Side-chain requirements of a minibinder against a gamma-glutamylcyclotransferase

The target is the gamma-glutamylcyclotransferase of Leptotrombidium deliense. Its site consists mainly of loops, with some strand and helix residues, and faces two helices of a 66-residue minibinder.

Target sequence: MYDQKEEQREKQEHFVEYLAYGSNLLSERIKIGNPSAKEPRLGILKGFRLAFQGYSSRWNGGTANIVPEDNSVVLGVVWKIKAEDIAHLDAQEFGYRPITVNVRVDDKIVQCRTYVQIVSGESTKPSLAYKTIMLKGAIEHNMEVDYIESLRQISDNGVNKCALQSLTPIIST

Starting binder sequence: SMEEILVEEMMDAMDKMKLLKKLEKKLKKSKGGDSKKLKKQIKMLKKQIKKKQKKIKKLKKELAKQ

Folding the sequences together gives this model.
């Protein structure tokens, strides 16, 4: 009769809803650092616009950010991440800070953890590699055609490589 | 490989140290409310950079054993 309740609690898996809007749109990308990521669903984040800001040597360009803006939306993918793995996700989001946002998933509002750049800096072009990963993720999750085209129209800096060696085959295609 | 991870961590750290340097320069020129926002951003970046540098130091020690 001892500790059965504690054992059952320890066996229960706890997940955090994580909204990705950048390179973690793509399943193959997010699972490099977050293998527990599962059950992706389309999410609509109202009141923000997608921007490319800062600089990442790893990606050879600006990286995605979301900036408050009335009447704008960002489409993303909501992932379930094991709560014990959030420290890994936080570390992967170097230069970003966590926030909680309300995301529309189907007919529900879901509270999601997401990340915004600590410094909302000057606009910077993403690399072609970074944009390609985002595009493949958006296509993988069947985002609206108009949104996918808006991503395709984003001006990039033409650099089609990144430091993440395992992504090279995806970027090259 | 551990070498690839070390390179990636060093690239990340360098990017944000450059950003930190720019913010610190901007803080010296700023006054009032803008200073408060800059101080918070600098504090967050310094904390992340310190943690990253500690990881880099660990990785260098591990590689030196090989």

All structures and effects of sequence changes are inferred from computational prediction, not measured.

Initially, the binder's first helix lies against target S56, S57, R58, F94, G95, V119 and A163, while its second meets target F94 to R97, I118 and V119. Each candidate derives from the parent sequence, meaning the best design so far. Residues belong to the binder unless assigned to the target.

(1) E8D shortens a first-helix glutamate that rests against target R58 and forms a salt bridge with it. With E8D in place, the target is predicted to be engaged less well than by the parent sequence. Aspartate keeps the salt bridge but loses the packing, suggesting that reach matters here as well as charge. The change is dropped.

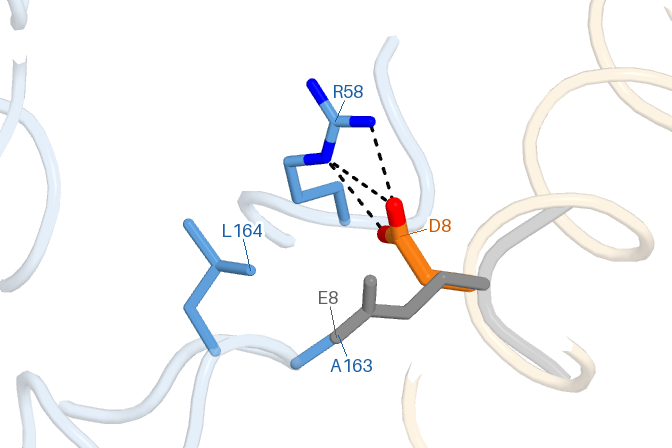
E8D, with the old side chain in gray, the new one in orange, and target R58, A163 and L164 in blue. These views use one predicted model apiece and draw its polar contacts as dashes; only those that persist from model to model count as bonds in the text.

(2) I5D/A13L/S30A alters first-helix A13, which grazes target F94, and two residues without stable target contacts. Bearing these substitutions, the binder is expected to bind with about unchanged strength. L13 remains marginal and the other two stay clear; elsewhere, I49 settles against target F94 while L45 leaves target I118. The parent sequence is retained.

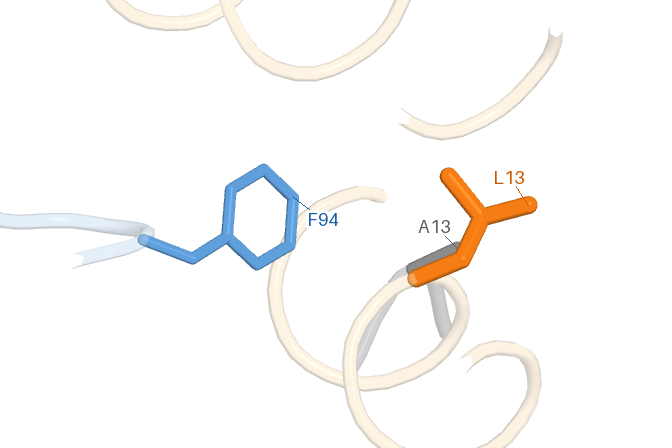
A13L beside target F94.

(3) M11L/A13L/L23V changes the first helix, where M11 contacts target S57 and A163, A13 skims target F94, and L23 meets target V119. Under these changes, predicted binding is better, and all three are carried forward. L11 retains only target S57, while L13 and V23 keep their predecessors' contacts. The contacts do not explain the gain, and no single change can be credited.

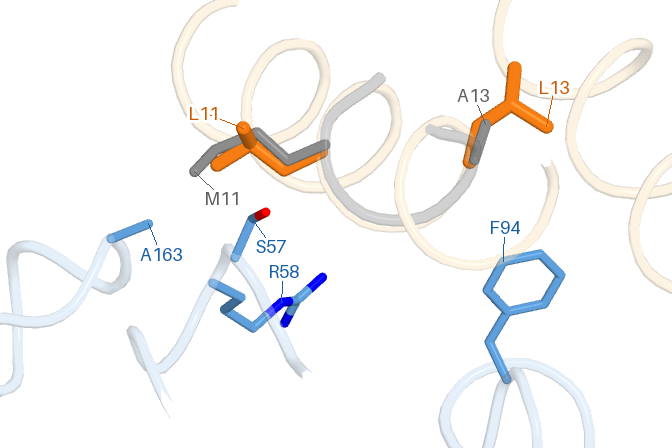
M11L/A13L with target S57, R58, F94 and A163.

(4) Here K16N/Q41V is examined. K16 lies against target F94 and G95; second-helix Q41 contacts target I118 and V119 and hydrogen-bonds to the former's backbone. Modelled binding is diminished, and the pair is discarded. N16 keeps only target F94, and V41 only its packing with target I118. E8 trades its salt bridge for contact with target L164, and V23 leaves target V119. Valine's side chain cannot hydrogen-bond, which is one plausible cause among several.

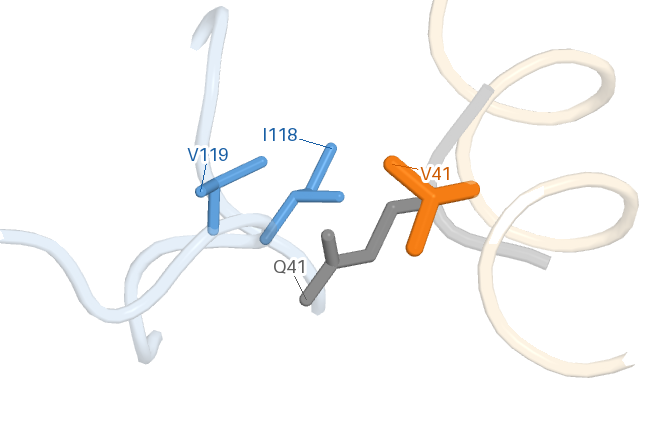
Q41V with target I118 and V119.

(5) Two changes, S1G/V7Y, are made at the N-terminus and in the first helix, where neither residue has a lasting target contact. The predicted outcome is an improvement, and both enter the parent sequence. Neither new residue establishes a stable contact, so the interface offers no evident explanation.

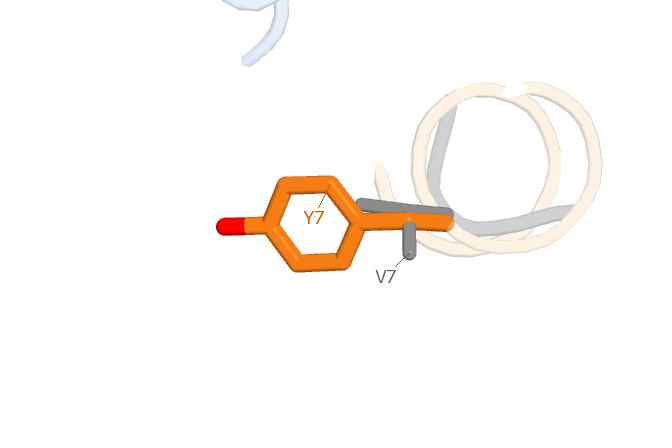
V7Y, with no target residue near enough to be drawn.

(6) D15L/I49R replaces D15, which sits against target S56 and S57 and hydrogen-bonds to the latter's backbone and side chain, and second-helix I49, at the fringe of target F94. With both in place, predicted engagement is far worse, and the candidate is rejected. No reliable bound arrangement emerges. Leucine cannot supply aspartate's hydrogen bonds, a likely cost, although the added arginine may also contribute.

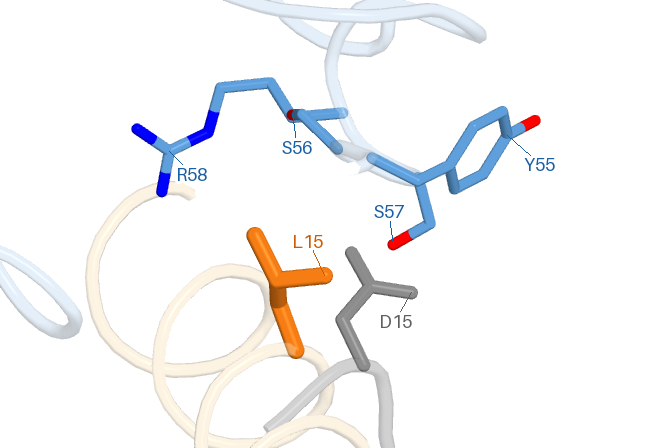
D15L with target Y55, S56, S57 and R58.

(7) K16V replaces the first-helix lysine lying against target F94 and G95. Bearing this substitution, the binder is predicted to bind more strongly, and V16 is adopted. Valine contacts only target F94, so the glycine contact appears dispensable. A compact nonpolar group may suit the aromatic ring better than a flexible, charged one.

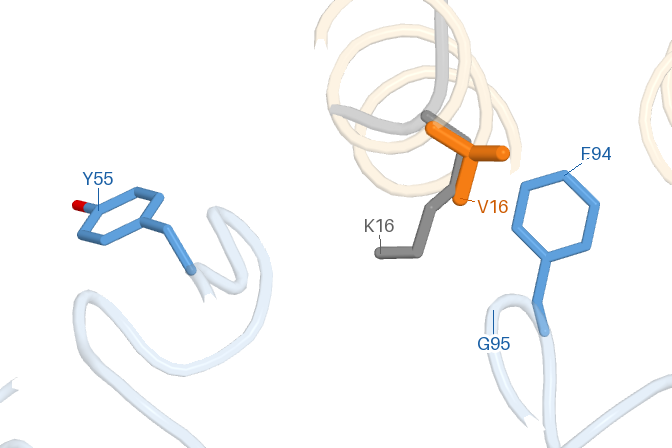
K16V with target Y55, F94 and G95.

(8) E8D/D12Q alters both acids that form salt bridges with target R58; E8 also rests against that arginine, and D12 against target F94. Under these changes, computed binding is essentially unaffected, and the parent sequence stands. D8 keeps only its salt bridge, and Q12 only the aromatic contact. Since E8D alone is unfavorable in candidate 1, either glutamine or the intervening changes may offset it.

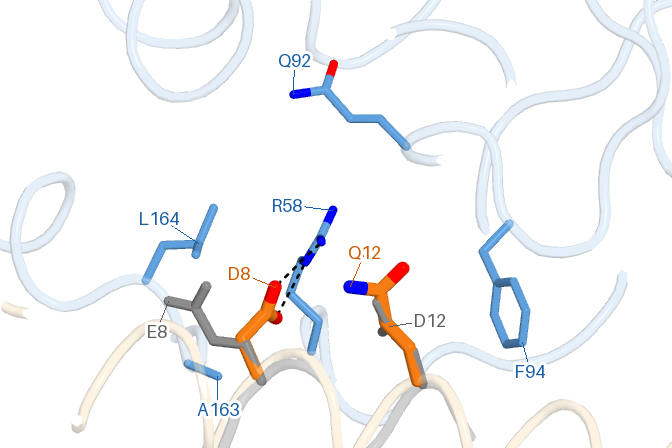
E8D/D12Q with target R58, Q92, F94, A163 and L164.

(9) Here L13R/L45R is examined, replacing one leucine that brushes target F94 and another, on the second helix, that lies against target I118. Predicted binding is greatly diminished, and neither change is kept. The binder can no longer be placed with confidence. A long, charged side chain probably suits the target's nonpolar isoleucine poorly, but the two arginines' effects cannot be separated.

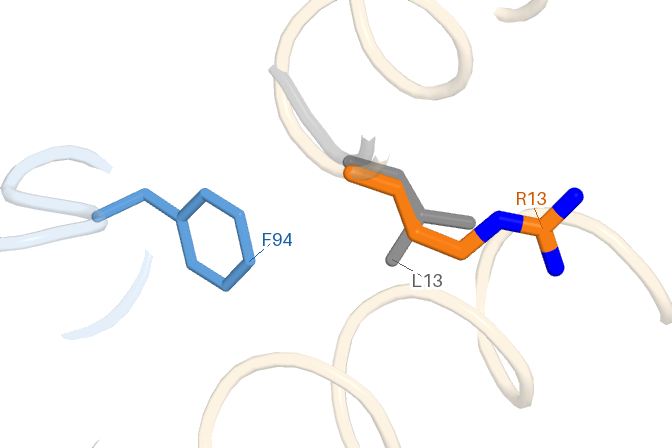
L13R laid onto the earlier design's pose, beside target F94.

(10) Three changes, Y7W/E8R/L19M, are made to the first helix. Y7 grazes target A163, E8 pairs with target R58, and L19 contacts target V119. The predicted outcome is a steep decline, and the candidate is set aside. No dependable pose is obtained. Repulsion between R8 and target R58 is a reasonable inference, though the other changes may share responsibility.

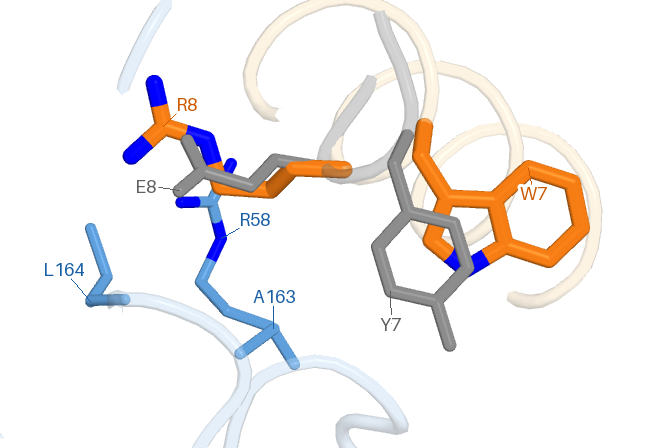
Y7W/E8R laid onto the earlier design's pose, with target R58, A163 and L164.

(11) E4K/K52Y changes first-helix E4, which in this parent sequence rests against target Q165, and second-helix K52, which lies against target F94. With the pair in place, the target is predicted to be engaged far less well, so both are dropped. K4 hydrogen-bonds to target Q165 and Y52 still meets target F94, but Q48 loses contact with that ring. Tyrosine may crowd Q48, or the charge reversal at position 4 may be costly.

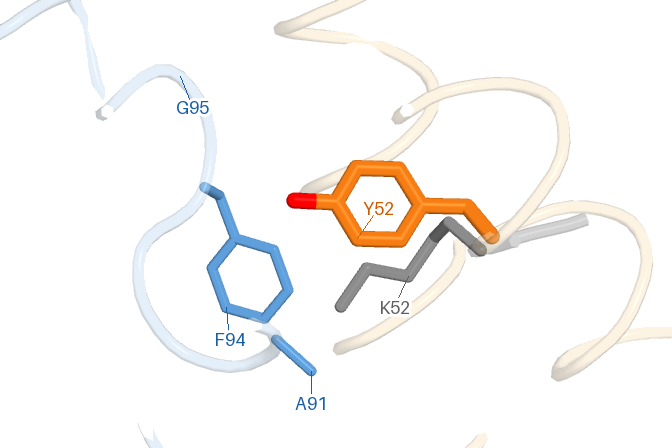
K52Y with target A91, F94 and G95.

(12) E8D/D12Q/M44L revisits the two acids paired with target R58 and replaces second-helix M44, which contacts target R97 and I118. Bearing these substitutions, the binder has about the same predicted affinity, and the parent sequence stays. D8 and Q12 behave as in candidate 8, while L44 touches only target I118. The methionine's contact with target R97 therefore seems to add little.

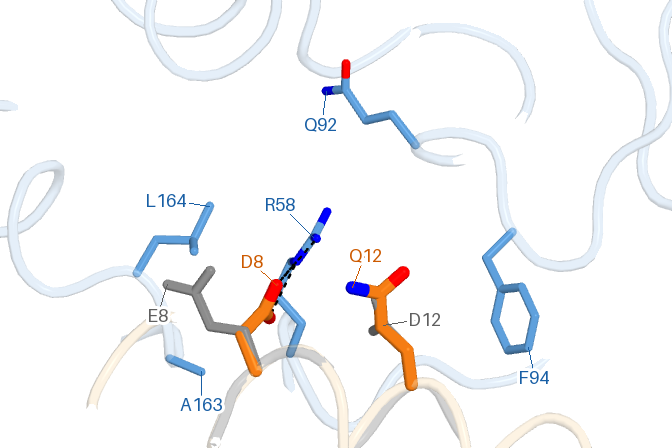
E8D/D12Q amid target R58, Q92, F94, A163 and L164.

(13) D12Q/Q41K/I49L alters the aspartate touching target R58 and F94, the glutamine bonded to the backbone of target I118, and the isoleucine bordering target F94. Under these changes, modelled binding is far worse, and none is retained. K41 still contacts target I118 and V119 but lacks the hydrogen bond. Q12 forms no salt bridge, L49 remains peripheral, and E8 loses its packing with target R58. Because D12Q is tolerated in candidates 8 and 12, the missing backbone bond is a likely cause, though not an isolated one.

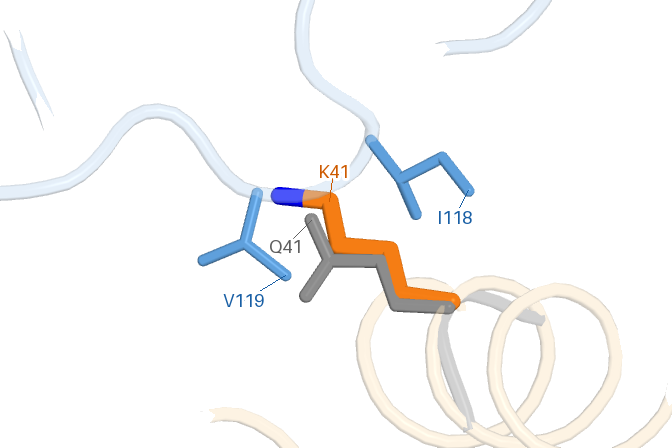
Q41K with target I118 and V119.

(14) Here E8D/L13H is examined, changing the glutamate paired with target R58 and the leucine skimming target F94. Computed binding is diminished, and the parent sequence is kept. D8 has only glancing contact with target R58, A163 and L164, and H13 stays marginal. The lost salt bridge may explain the decline, although a histidine effect is not excluded.

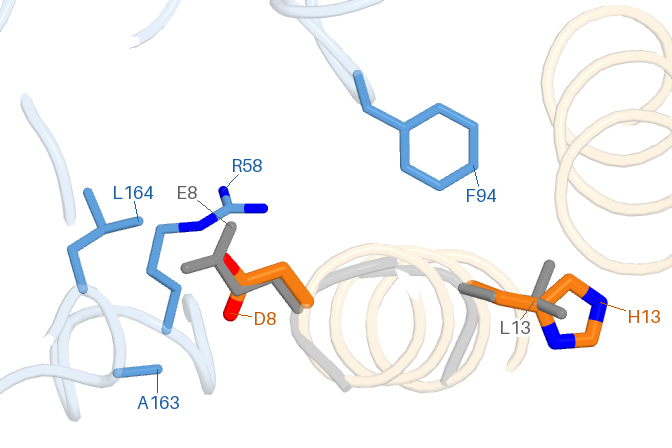
E8D/L13H with target R58, F94, A163 and L164.

(15) Three changes are made: K21A/S30A/L45M. First-helix K21 and loop residue S30 have no persistent target contact, whereas L45 meets target I118. The predicted outcome is no appreciable change, and none is adopted. Both alanines stay off the interface, while M45 reaches target V119 as well as I118, without evident benefit.

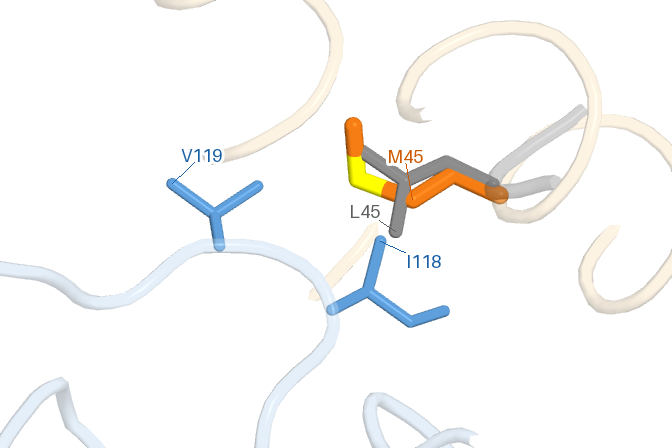
L45M with target I118 and V119.

(16) L19A/Q48T/I49L changes L19, which contacts target V119, and I49, which grazes target F94. It also replaces Q48, which lies against that ring and hydrogen-bonds to the backbone of target G95 and Y96. With these in place, predicted engagement is far worse, and the candidate is discarded. T48 keeps the ring contact without the hydrogen bonds, while A19 and L49 have no stable contacts. Target R58 gains a salt bridge with E9 and packing with D12, but lies near the like-charged K52. Insufficient reach at positions 19 and 48 is a plausible cause.

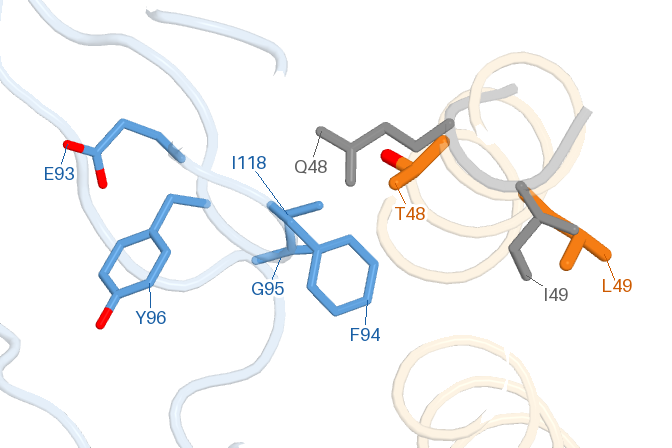
Q48T/I49L with target E93, F94, G95, Y96 and I118.

(17) L45M alone replaces the leucine against target I118. Bearing this substitution, the binder is expected to bind about as strongly as before, and L45 is kept. Methionine again spans target I118 and V119, suggesting that either nonpolar side chain serves and that an extra contact need not help.

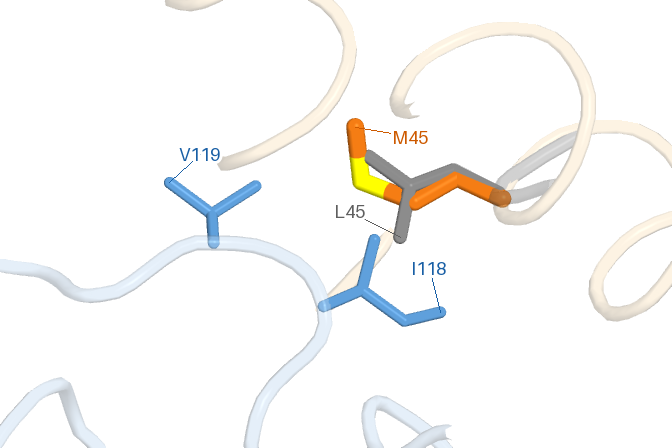
L45M beside target I118 and V119.

(18) E4P replaces the glutamate resting against target Q165. Under E4P, predicted binding is essentially unaffected, and the parent sequence remains. P4 makes no stable target contact, so the original one appears dispensable. Proline is probably tolerated because it falls near the start of the helix, where it disrupts little backbone hydrogen bonding.

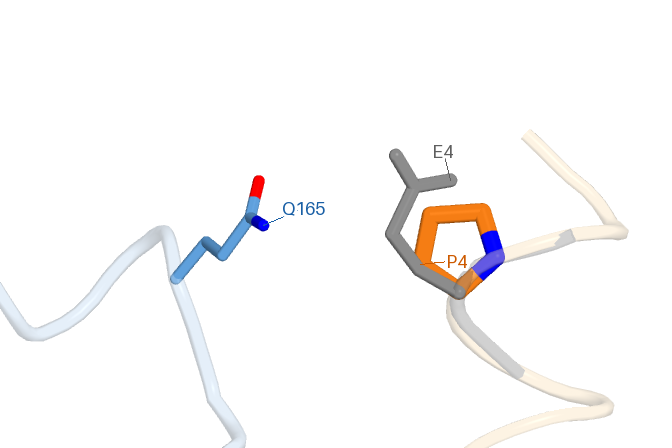
E4P with target Q165.

The best design is candidate 7, which carries S1G/V7Y/M11L/A13L/K16V/L23V. It is predicted to bind far better than the starting design, and its interface is modelled with confidence.

Final binder sequence: GMEEILYEEMLDLMDVMKLLKKVEKKLKKSKGGDSKKLKKQIKMLKKQIKKKQKKIKKLKKELAKQ

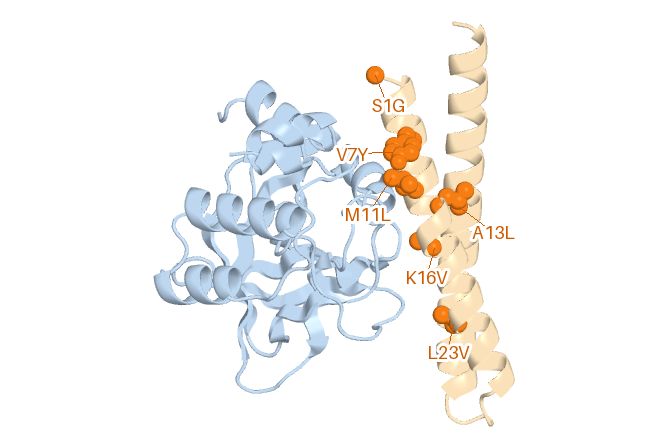
The whole final complex, with the target in pale blue, the binder in pale orange, and side chains that differ from the start as orange spheres.

For this target, the predictions favor polar side chains that hydrogen-bond to its backbone: D15 at target S57, Q41 at target I118, and Q48 at target G95 and Y96. Every candidate replacing one of these fares worse, although each also carries other changes. Around them, the favored packing is largely nonpolar. Valine at position 16, against target F94, is the only gain traced to a single change. L11 meets target S57, L19 and V23 cover target V119, and leucine or methionine at positions 44 and 45 suits target I118. Target R58 is most reliably matched by glutamate at position 8, while position 12 accepts aspartate or, at least alongside D8, glutamine.

The predictions argue against removing the backbone hydrogen bonds or shortening E8 on its own. With the caution due to combined changes, they also disfavor positive charge at positions 8, 41 and 45, arginine at positions 13 and 49 beside target F94, alanine at position 19, and the E4K/K52Y pair.